# Shaping a minibinder for translation initiation factor IF-3

The target is IF-3, a protein that helps bacterial ribosomes begin translation. Its site combines charged loops with a helix bearing aromatic and basic side chains.

Target sequence: MTKKARINESIRVPEVRLIGADGSQVGIVPTEEAISQARESGLDLVEVAPDGKPPVCKIMDYGKYMYELSKKEKRARKRQHVVHLKEIQLKPKINDHDYLIKLKRARQFLERSHKVKVTVQFRGREMAHTEVGQRLLARMKDDLQEVGVLEQGGRMEGRRLVAIFSPKT

Starting binder, 85 residues: DEEDEEEDEEDDRRFARFILDYIEENLENILEKRPGDAGYAVRFAAMKAYRSASYAFGEDSDMFREVYRKAKRIVRRVLREFLSR

Here is the predicted structure of the unmutated complex.
């Protein structure tokens, strides 16, 4: 449930099975009508079952929903004694000074036996040059080799290039 | 303890980034699909920044003020880029 759902104008199918904010089953309606209903309520149209025929969408406050999911995930993580996954975000054109700050923090996390998720965040126009992010991750791999190992290499997730580093045993 | 406080701060920053990404991506999608709906796109971004950040952090928090300020910058930048096409 932490996966990013398609919402509002990202829902491109012609019809959806619409569930109202109160859980009422509205039925199959044109996608544009479903978007309009969510818009008038100040809420979002969220695709909750993309595999449905047609896909199932629900009107809800997506920001609130995602916040509650993140809290639930946090409580579950704290009840388990697990190695924490720390997150560091970079821009594709990060300068050397800011890079070294991020690198120092990644090194500190790995030295404390945490995994580090490195995310390179692209803006829309920057998606034409994702190879810049791959080079940045390769630089970080070399710079972190004394304290960590690249567990999962650069993988595009939407507009993010994601890599995971594990501390050395 | 100190490690729990660092983790809580990281969780807050993560959700703040989610809010900003959510606003930016939806703003771009609205403008792409309905270029004449710039007014709605601006109202959407403002409303969602306010509601999401106030719900997560509280209206009087530094994080709320930071997210809301950054959301305004995102709206201005995206509109400027869109209008320059």
């Amino acid at each position: 449930m932490t996966k990013k759902a398609r919402i509002n104008e990202s829902i491109r199918v012609p019809e959806v099975r619409l569930i109202g904010a109160d859980g009422s089953q509205v039925g199959i309606v044109p996608t544009e009508e479903a978007i309009s209903q969510a818009r008038e309520s100040g809420l979002d149209l969220v695709e909750v079952a993309p595999d449905g025929k047609p896909p199932v969408c629900k009107i809800m406050d997506y920001g609130k929903y995602m916040y509650e999911l993140s809290k639930k995930e946090k409580r579950a993580r704290k009840r388990q004694h697990v190695v924490h996954l720390k997150e560091i975000q970079l821009k594709p054109k990060i300068n050397d000074h800011d890079y070294l700050i991020k690198l120092k923090r990644a090194r500190q996390f790995l030295e404390r036996s945490h995994k580090v998720k490195v995310t390179v965040q692209f803006r829309g126009r920057e998606m034409a040059h994702t190879e810049v992010g791959q080079r940045l991750l390769a630089r970080m791999k070399d710079d972190l080799q004394e304290v960590g190992v690249l567990e999962q290499g650069g993988r595009m997730e939407g507009r993010r290039l994601v890599a995971i580093f594990s501390p050395k045993t | 303890d100190e490690e729990d406080e660092e983790e809580d701060e990281e969780d807050d920053r993560r959700f703040a980034r989610f809010i900003l990404d959510y606003i930016e991506e939806n703003l771009e999608n609205i403008l792409e699909k309905r270029p004449g709906d710039a007014g709605y796109a601006v109202r959407f971004a403002a409303m969602k920044a306010y509601r999401s950040a106030s719900y997560a952090f509280g209206e009087d928090s530094d994080m709320f003020r930071e997210v809301y300020r950054k959301a305004k910058r995102i709206v201005r930048r995206v509109l400027r880029e869109f209008l320059s096409r």

Nothing here is measured at the bench: all structures and effects on binding are computed. Residues belong to the binder unless identified as the target's.

## p.Phe18Leu, p.Lys33Trp, p.Tyr55Lys

What comes of two swaps in helix 1 and one in helix 2? Computed binding falls steeply, and no reliable complex emerges. Tyr55 originally lies against target Lys64, Tyr67 and Glu68, where lysine may be a poor substitute for a ring, but any of the swaps could be responsible.

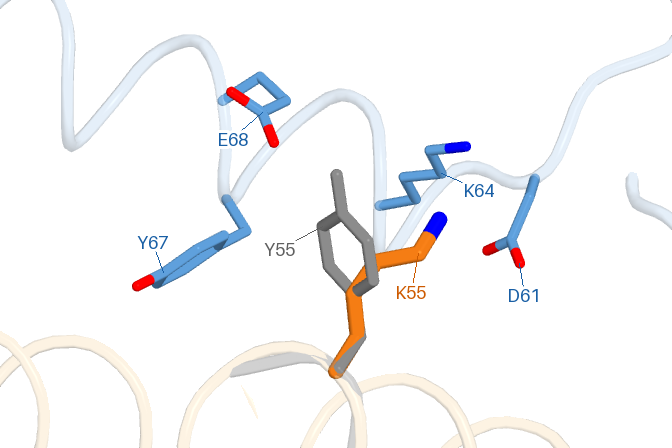
p.Tyr55Lys overlaid on the earlier pose near target Lys64, Tyr67 and Glu68, with the old side chain gray, the new orange and target residues blue. Here and below, any dashes link polar atoms that lie close in one sampled model; a bond that most other predictions lack is treated as absent in the text.

## p.Lys33Arg, p.Phe44Tyr

Does one conservative swap in each helix matter? This design scores above the start and becomes the working design. Arg33 keeps the salt bridge to target Glu32 and adds hydrogen bonds to the target backbone at Glu9 and Ile11, despite the like charge of target Arg12. Tyr44 hydrogen-bonds to target Asp44, which phenylalanine only grazes. The extra donors at either position may explain the gain.

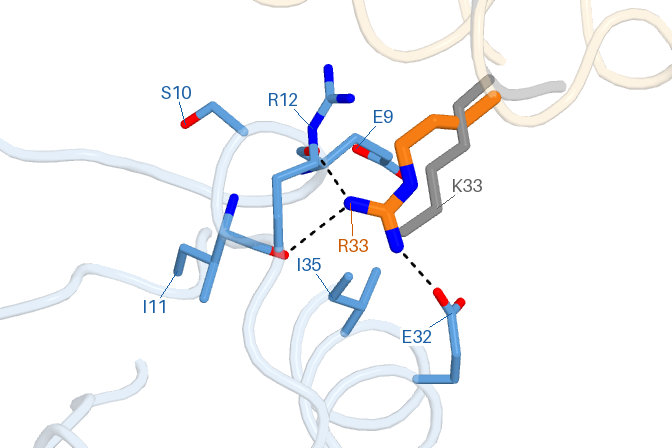
p.Lys33Arg beside target Glu9, Ile11, Arg12 and Glu32.

## p.Asn26Arg, p.Asn29Ala, p.Glu32Gly, p.Met47Arg

What if each helix gains an arginine while two side chains shrink? The predicted loss is large. Arg26 pairs with target Glu9, but the hydrogen bond to target Asn8 goes, along with Asn29's packing and binder Glu32's salt bridge to target Arg12. Glycine may also loosen helix 1.

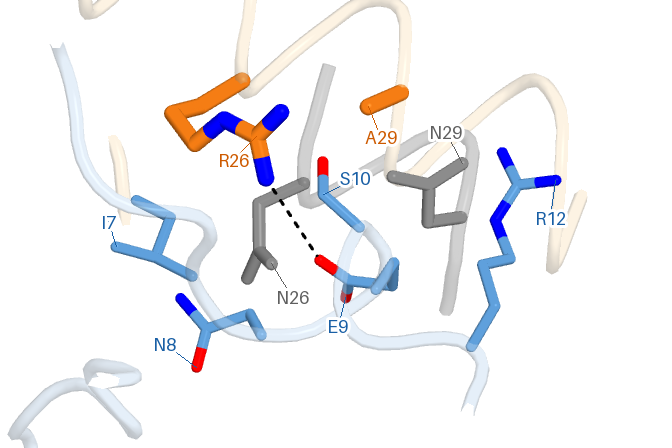
p.Asn26Arg and p.Asn29Ala near target Ile7, Asn8 and Glu9.

## p.Glu7Asp, p.Tyr22Glu

How does helix 1 fare with a shorter acid and an acid replacing a ring? Computed binding hardly moves, and neither swap is kept. Asp7 loses the salt bridge to target Arg77. Position 22 exchanges packing on target Tyr62 and Gly63 for a salt bridge to target Lys4, which may compensate.

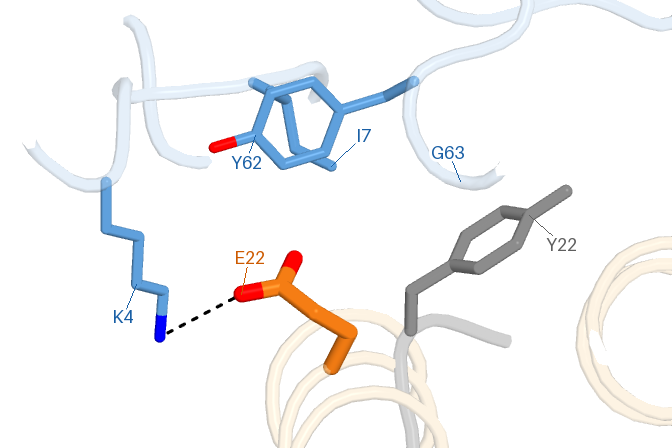
p.Tyr22Glu among target Lys4, Ile7, Tyr62 and Gly63.

## p.Asp11Glu, p.Ile30Met, p.Tyr55Leu

What about longer side chains in helix 1, with leucine in helix 2? The calculation disfavors them. Glu11 and Met30 retain their predecessors' partners. Leu55 still meets target Lys64 and Tyr67 but, shorter and without a hydroxyl, loses target Glu68, a plausible cost.

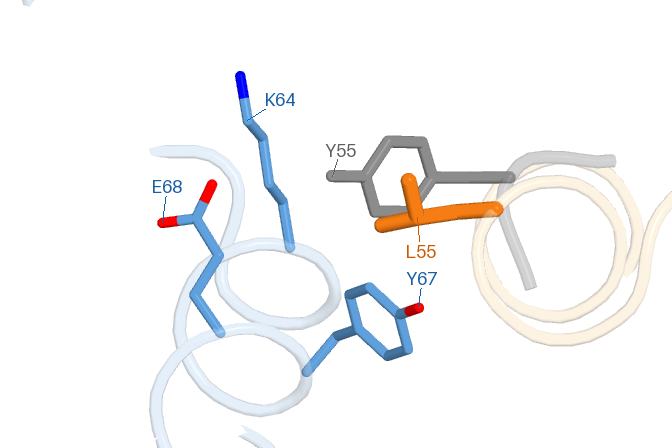
p.Tyr55Leu facing target Lys64, Tyr67 and Glu68.

## p.Asp8Gly, p.Phe18Met

What happens when helix 1 gives up an acid and a ring? Computed binding goes down. Gly8 cannot form aspartate's salt bridges to target Lys74 and Lys78, while Met18 keeps target Met66 but loses target Tyr62. Either loss could contribute.

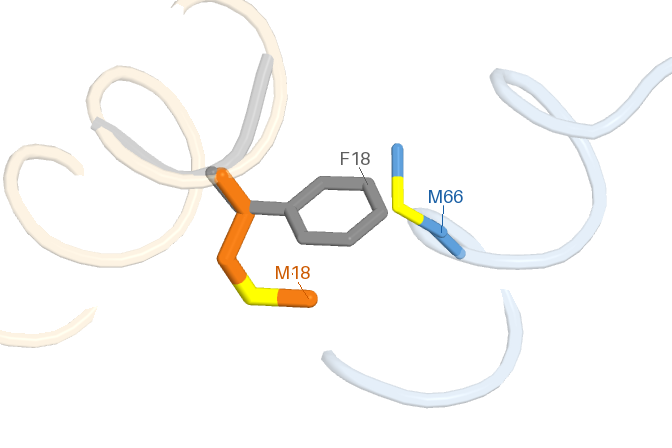
p.Phe18Met near target Met66, with the old binder overlaid on the new pose.

## p.Glu25Arg, p.Asn29Pro, p.Glu32Asp, p.Ser52Asp

Where do an arginine, a proline and two aspartates take the design? It scores far below the working design, with no dependable placement on the target. Arginine may repel target Lys4, Glu25's former partner, and proline, lacking a backbone hydrogen-bond donor, may disrupt helix 1.

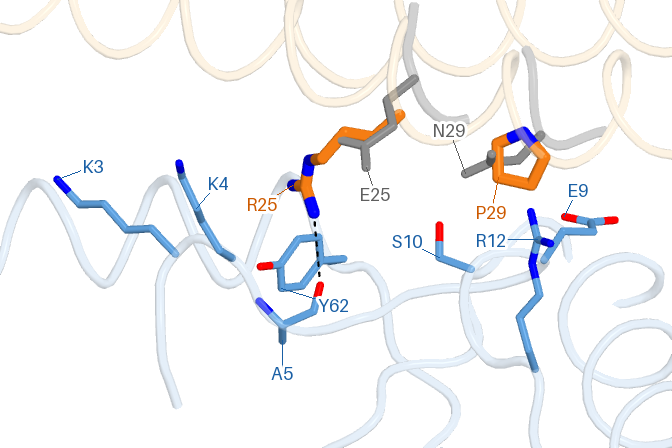
p.Asn29Pro and p.Glu25Arg with target Lys4, Glu9 and Ser10.

## p.Asp11Asn, p.Glu25Met, p.Glu32Leu

Does neutralizing three acids in helix 1 help or hurt? It is predicted to be very harmful. Asn11 holds target Arg77 by a hydrogen bond instead of a salt bridge, and the two hydrophobic replacements let go of target Lys4 and Arg12. Charge pairing along this helix appears to matter.

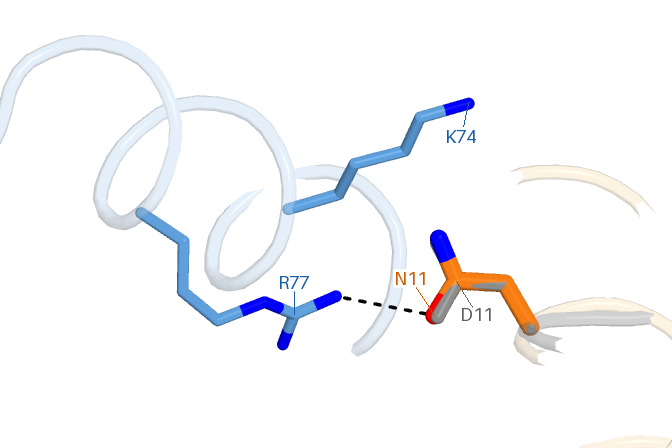
p.Asp11Asn near target Lys74 and Arg77, with the old binder overlaid on the new pose.

## p.Tyr40Phe, p.Tyr55Met

What follows from replacing two tyrosines in helix 2? The result is a predicted loss. Phe40 still rests on target Arg39, whereas Met55, like leucine before it, misses target Glu68. The repetition suggests that Tyr55's reach and hydroxyl are useful, though neither design isolates them.

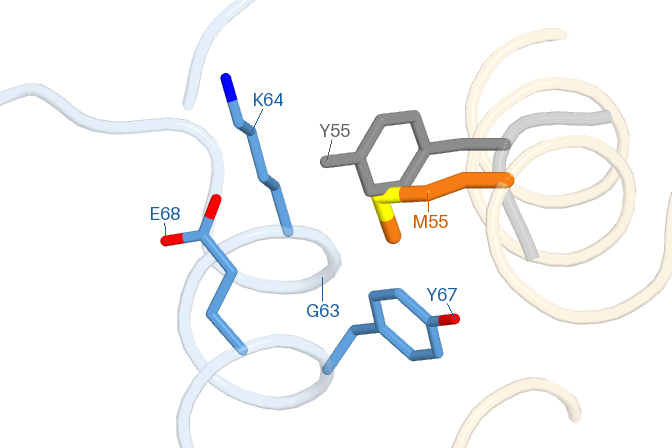
p.Tyr55Met beside target Lys64, Tyr67 and Glu68.

## p.Arg34His, p.Asp37Leu, p.Ser52Thr

What if the connecting loop sheds two charges and helix 2 gains a methyl group? Computed binding goes up, and all three swaps join the working design. His34 replaces salt bridges to target Glu9 and Glu32 with hydrogen bonds, and Leu37 gives up the bridge to target Arg39. Thr52 settles against target Gly63, perhaps filling space that serine leaves open.

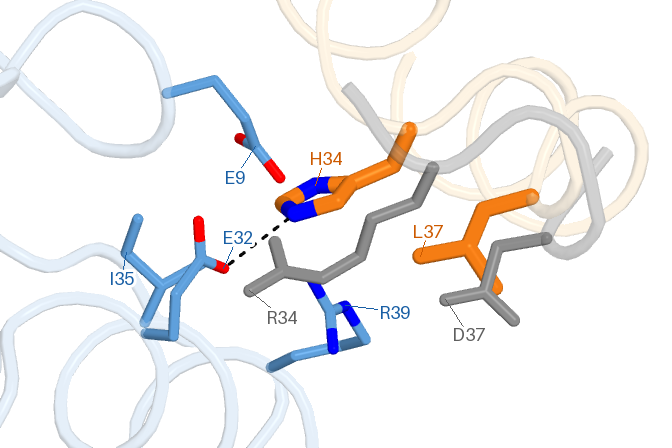
p.Arg34His and p.Asp37Leu near target Glu9, Glu32 and Arg39.

## p.Asp8Tyr, p.Asp11Lys, p.Arg33Pro, p.Arg51Gly

How do swaps at four charged helical positions fare? They are strongly disfavored, leaving no trustworthy model of the complex. The old contacts suggest why: the acids that pair with target Lys74, Arg77 and Lys78 are gone, and proline cannot supply Arg33's hydrogen bonds.

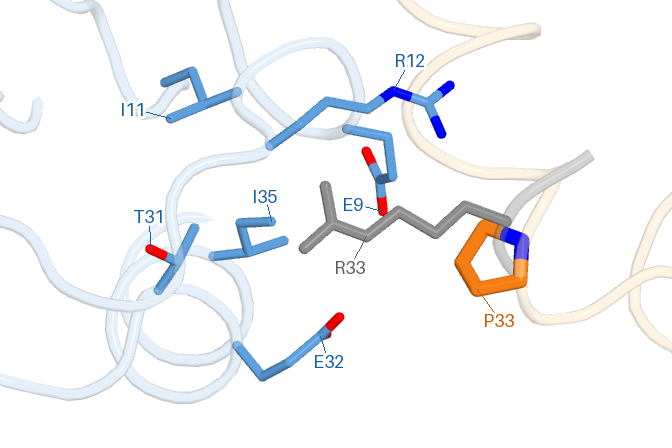
p.Arg33Pro overlaid on the earlier pose near target Glu9, Ile11 and Glu32.

## p.Asn26Gln, p.His34Tyr

Do a longer amide in helix 1 and a larger ring in the loop change anything? They are predicted to be harmless, but are not retained. Gln26 keeps the hydrogen bond to target Asn8 and reaches target Ile7 and Arg39, while Tyr34 only brushes the two target acids that histidine engages. These effects may cancel.

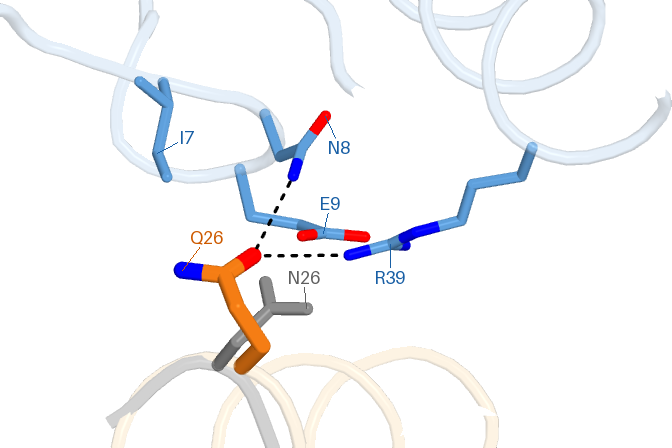
p.Asn26Gln near target Ile7, Asn8 and Arg39, with the old binder overlaid on the new pose.

## p.His34Tyr, p.Leu37Asp, p.Ala53Leu

And that tyrosine with Asp37 restored and a leucine in helix 2? Computed binding drops sharply. Tyr34 hydrogen-bonds to target Glu32 but not target Glu9, and Asp37 does not recover its salt bridge. Position 53 has no stable target contact either way, so the contacts leave the size of the loss unexplained.

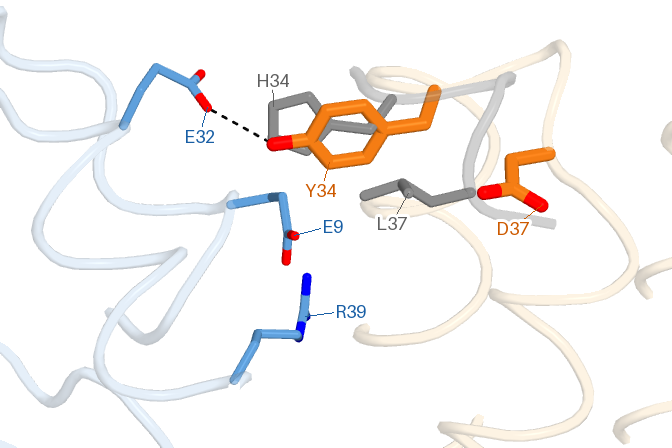
p.His34Tyr and p.Leu37Asp with target Glu9, Glu32 and Arg39.

## p.Glu3Asp, p.Phe15Tyr, p.Phe18Met, p.Arg51Gly

What do three swaps in helix 1 and a glycine in helix 2 bring? They bring a large predicted loss. Tyr15 adds a hydrogen bond to the backbone of target Gly63, but Asp3 loses the bridge to target Lys86 and Met18 retains only target Met66. Arg51 has little contact to lose here, though glycine could destabilize its helix.

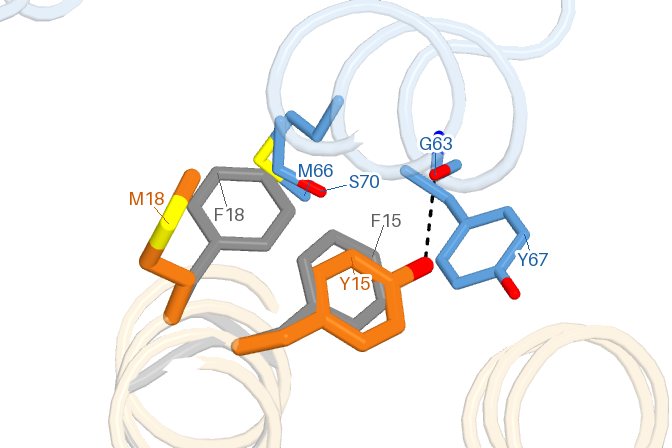
p.Phe15Tyr and p.Phe18Met near target Gly63, Met66 and Tyr67, with the old binder overlaid on the new pose.

## p.Arg33Leu, p.Leu37Tyr, p.Lys48Arg

What if helix 1 loses an arginine, helix 2 gains one and the loop takes a tyrosine? The design scores far lower. Arg48 keeps the salt bridges to target Asp44 and Asp61 and adds backbone hydrogen bonds, while Tyr37 remains peripheral. Leu33, however, forfeits all of arginine's polar contacts, which may outweigh those additions.

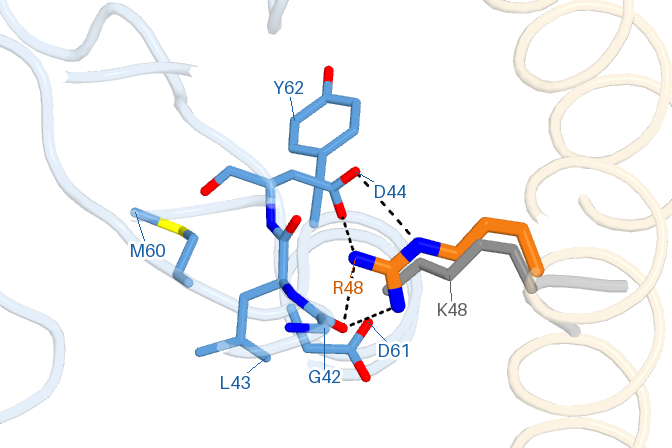
p.Lys48Arg among target Gly42, Leu43, Asp44 and Asp61.

## p.Glu2Ala, p.Asp4Glu, p.Phe18Asn

How does a small amide at position 18 combine with two swaps near the N-terminus? The prediction is about level, and the working design stands. Asn18 loses the ring's broad packing, including on target Tyr62 and Met66. Ala2 has no lasting contact, but the longer Glu4 forms a salt bridge to target Lys78, possibly making up the difference.

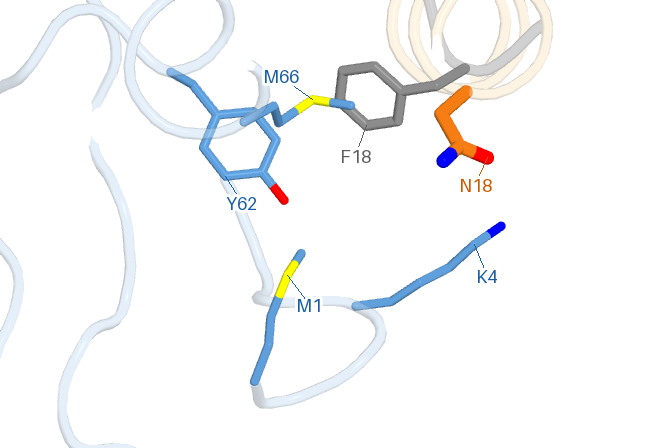
p.Phe18Asn beside target Met1, Lys4, Tyr62 and Met66.

## p.Phe18Trp, p.Asn26Gln, p.Ile30Met, p.His34Tyr

What happens when Gln26 and Tyr34 return with two more swaps in helix 1? The calculation favors the set, and all four are carried forward. Trp18 leaves target Met1 and Lys4 and covers target Tyr62, Gly63 and Met66. Position 30 switches from target Glu9 to target Arg39, Gln26 adds packing on target Ile7, and Tyr34 keeps a hydrogen bond to target Glu32. Since the returning pair is neutral alone, the gain probably involves Trp18, Met30 or both.

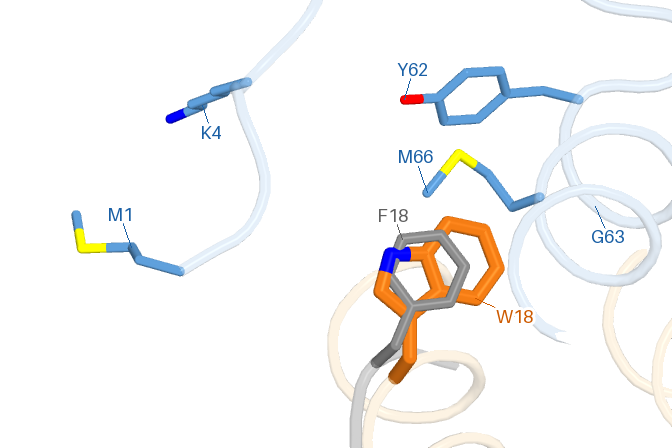
p.Phe18Trp with target Tyr62, Gly63 and Met66.

## p.Tyr22Ser, p.Arg33His, p.Tyr44Trp, p.Tyr55Trp

What about smaller side chains in helix 1 and larger rings in helix 2? Computed binding goes far down, and the binder shifts position. Ser22 loses touch with the target, and His33 lacks the bridge to target Glu32. The tryptophans keep some packing but lose the tyrosines' hydrogen bonds to target Asp44 and Glu68, suggesting that bulk does not replace a well-placed hydroxyl.

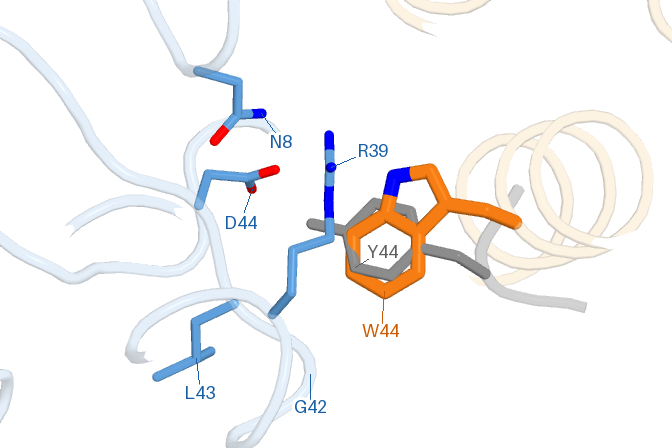
p.Tyr44Trp near target Arg39, Gly42, Leu43 and Asp44.

## What this target wants

The best design combines p.Phe18Trp, p.Asn26Gln, p.Ile30Met, p.Lys33Arg, p.Arg34Tyr, p.Asp37Leu, p.Phe44Tyr and p.Ser52Thr. Its predicted binding is far above the start's, and its interface is modelled with confidence.

Final sequence: DEEDEEEDEEDDRRFARWILDYIEEQLENMLERYPGLAGYAVRYAAMKAYRTASYAFGEDSDMFREVYRKAKRIVRRVLREFLSR

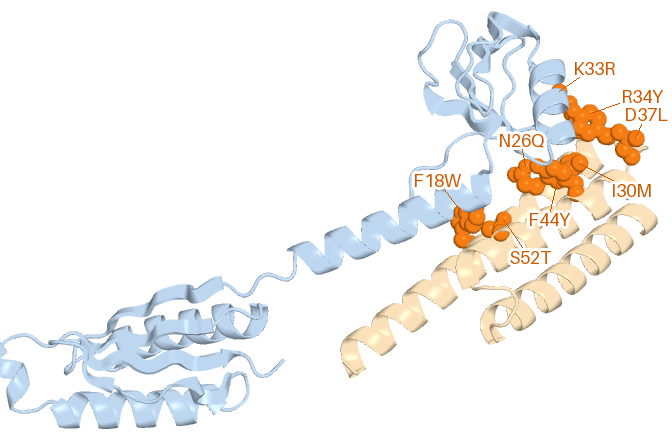
The final complex, with the target pale blue, the binder pale orange and side chains that differ from the start as orange spheres.

Because swaps come in groups, preferences at single positions are inferences. The predictions favor acids at 8, 11 and 25, facing target Lys74, Lys78, Arg77 and Lys4. They favor Phe15, Trp18 and Thr52 against the target helix from Tyr62 to Tyr67, and tyrosines at 44 and 55 that both pack and hydrogen-bond, reaching target Asp44 and Glu68. Donors at 33 and 34 suit the region around target Glu9 and Glu32, while Lys48 and Arg51 supply positive charge near target Asp61. Gln26 and Met30 add packing on target Ile7 and Arg39.

The calculations disfavor designs that strip several acids from helix 1, put glycine or proline into helices, or replace Arg33 or Tyr55. They tolerate losing the loop's salt bridges, and losing the ring at 18 or 22 in designs where a new salt bridge appears.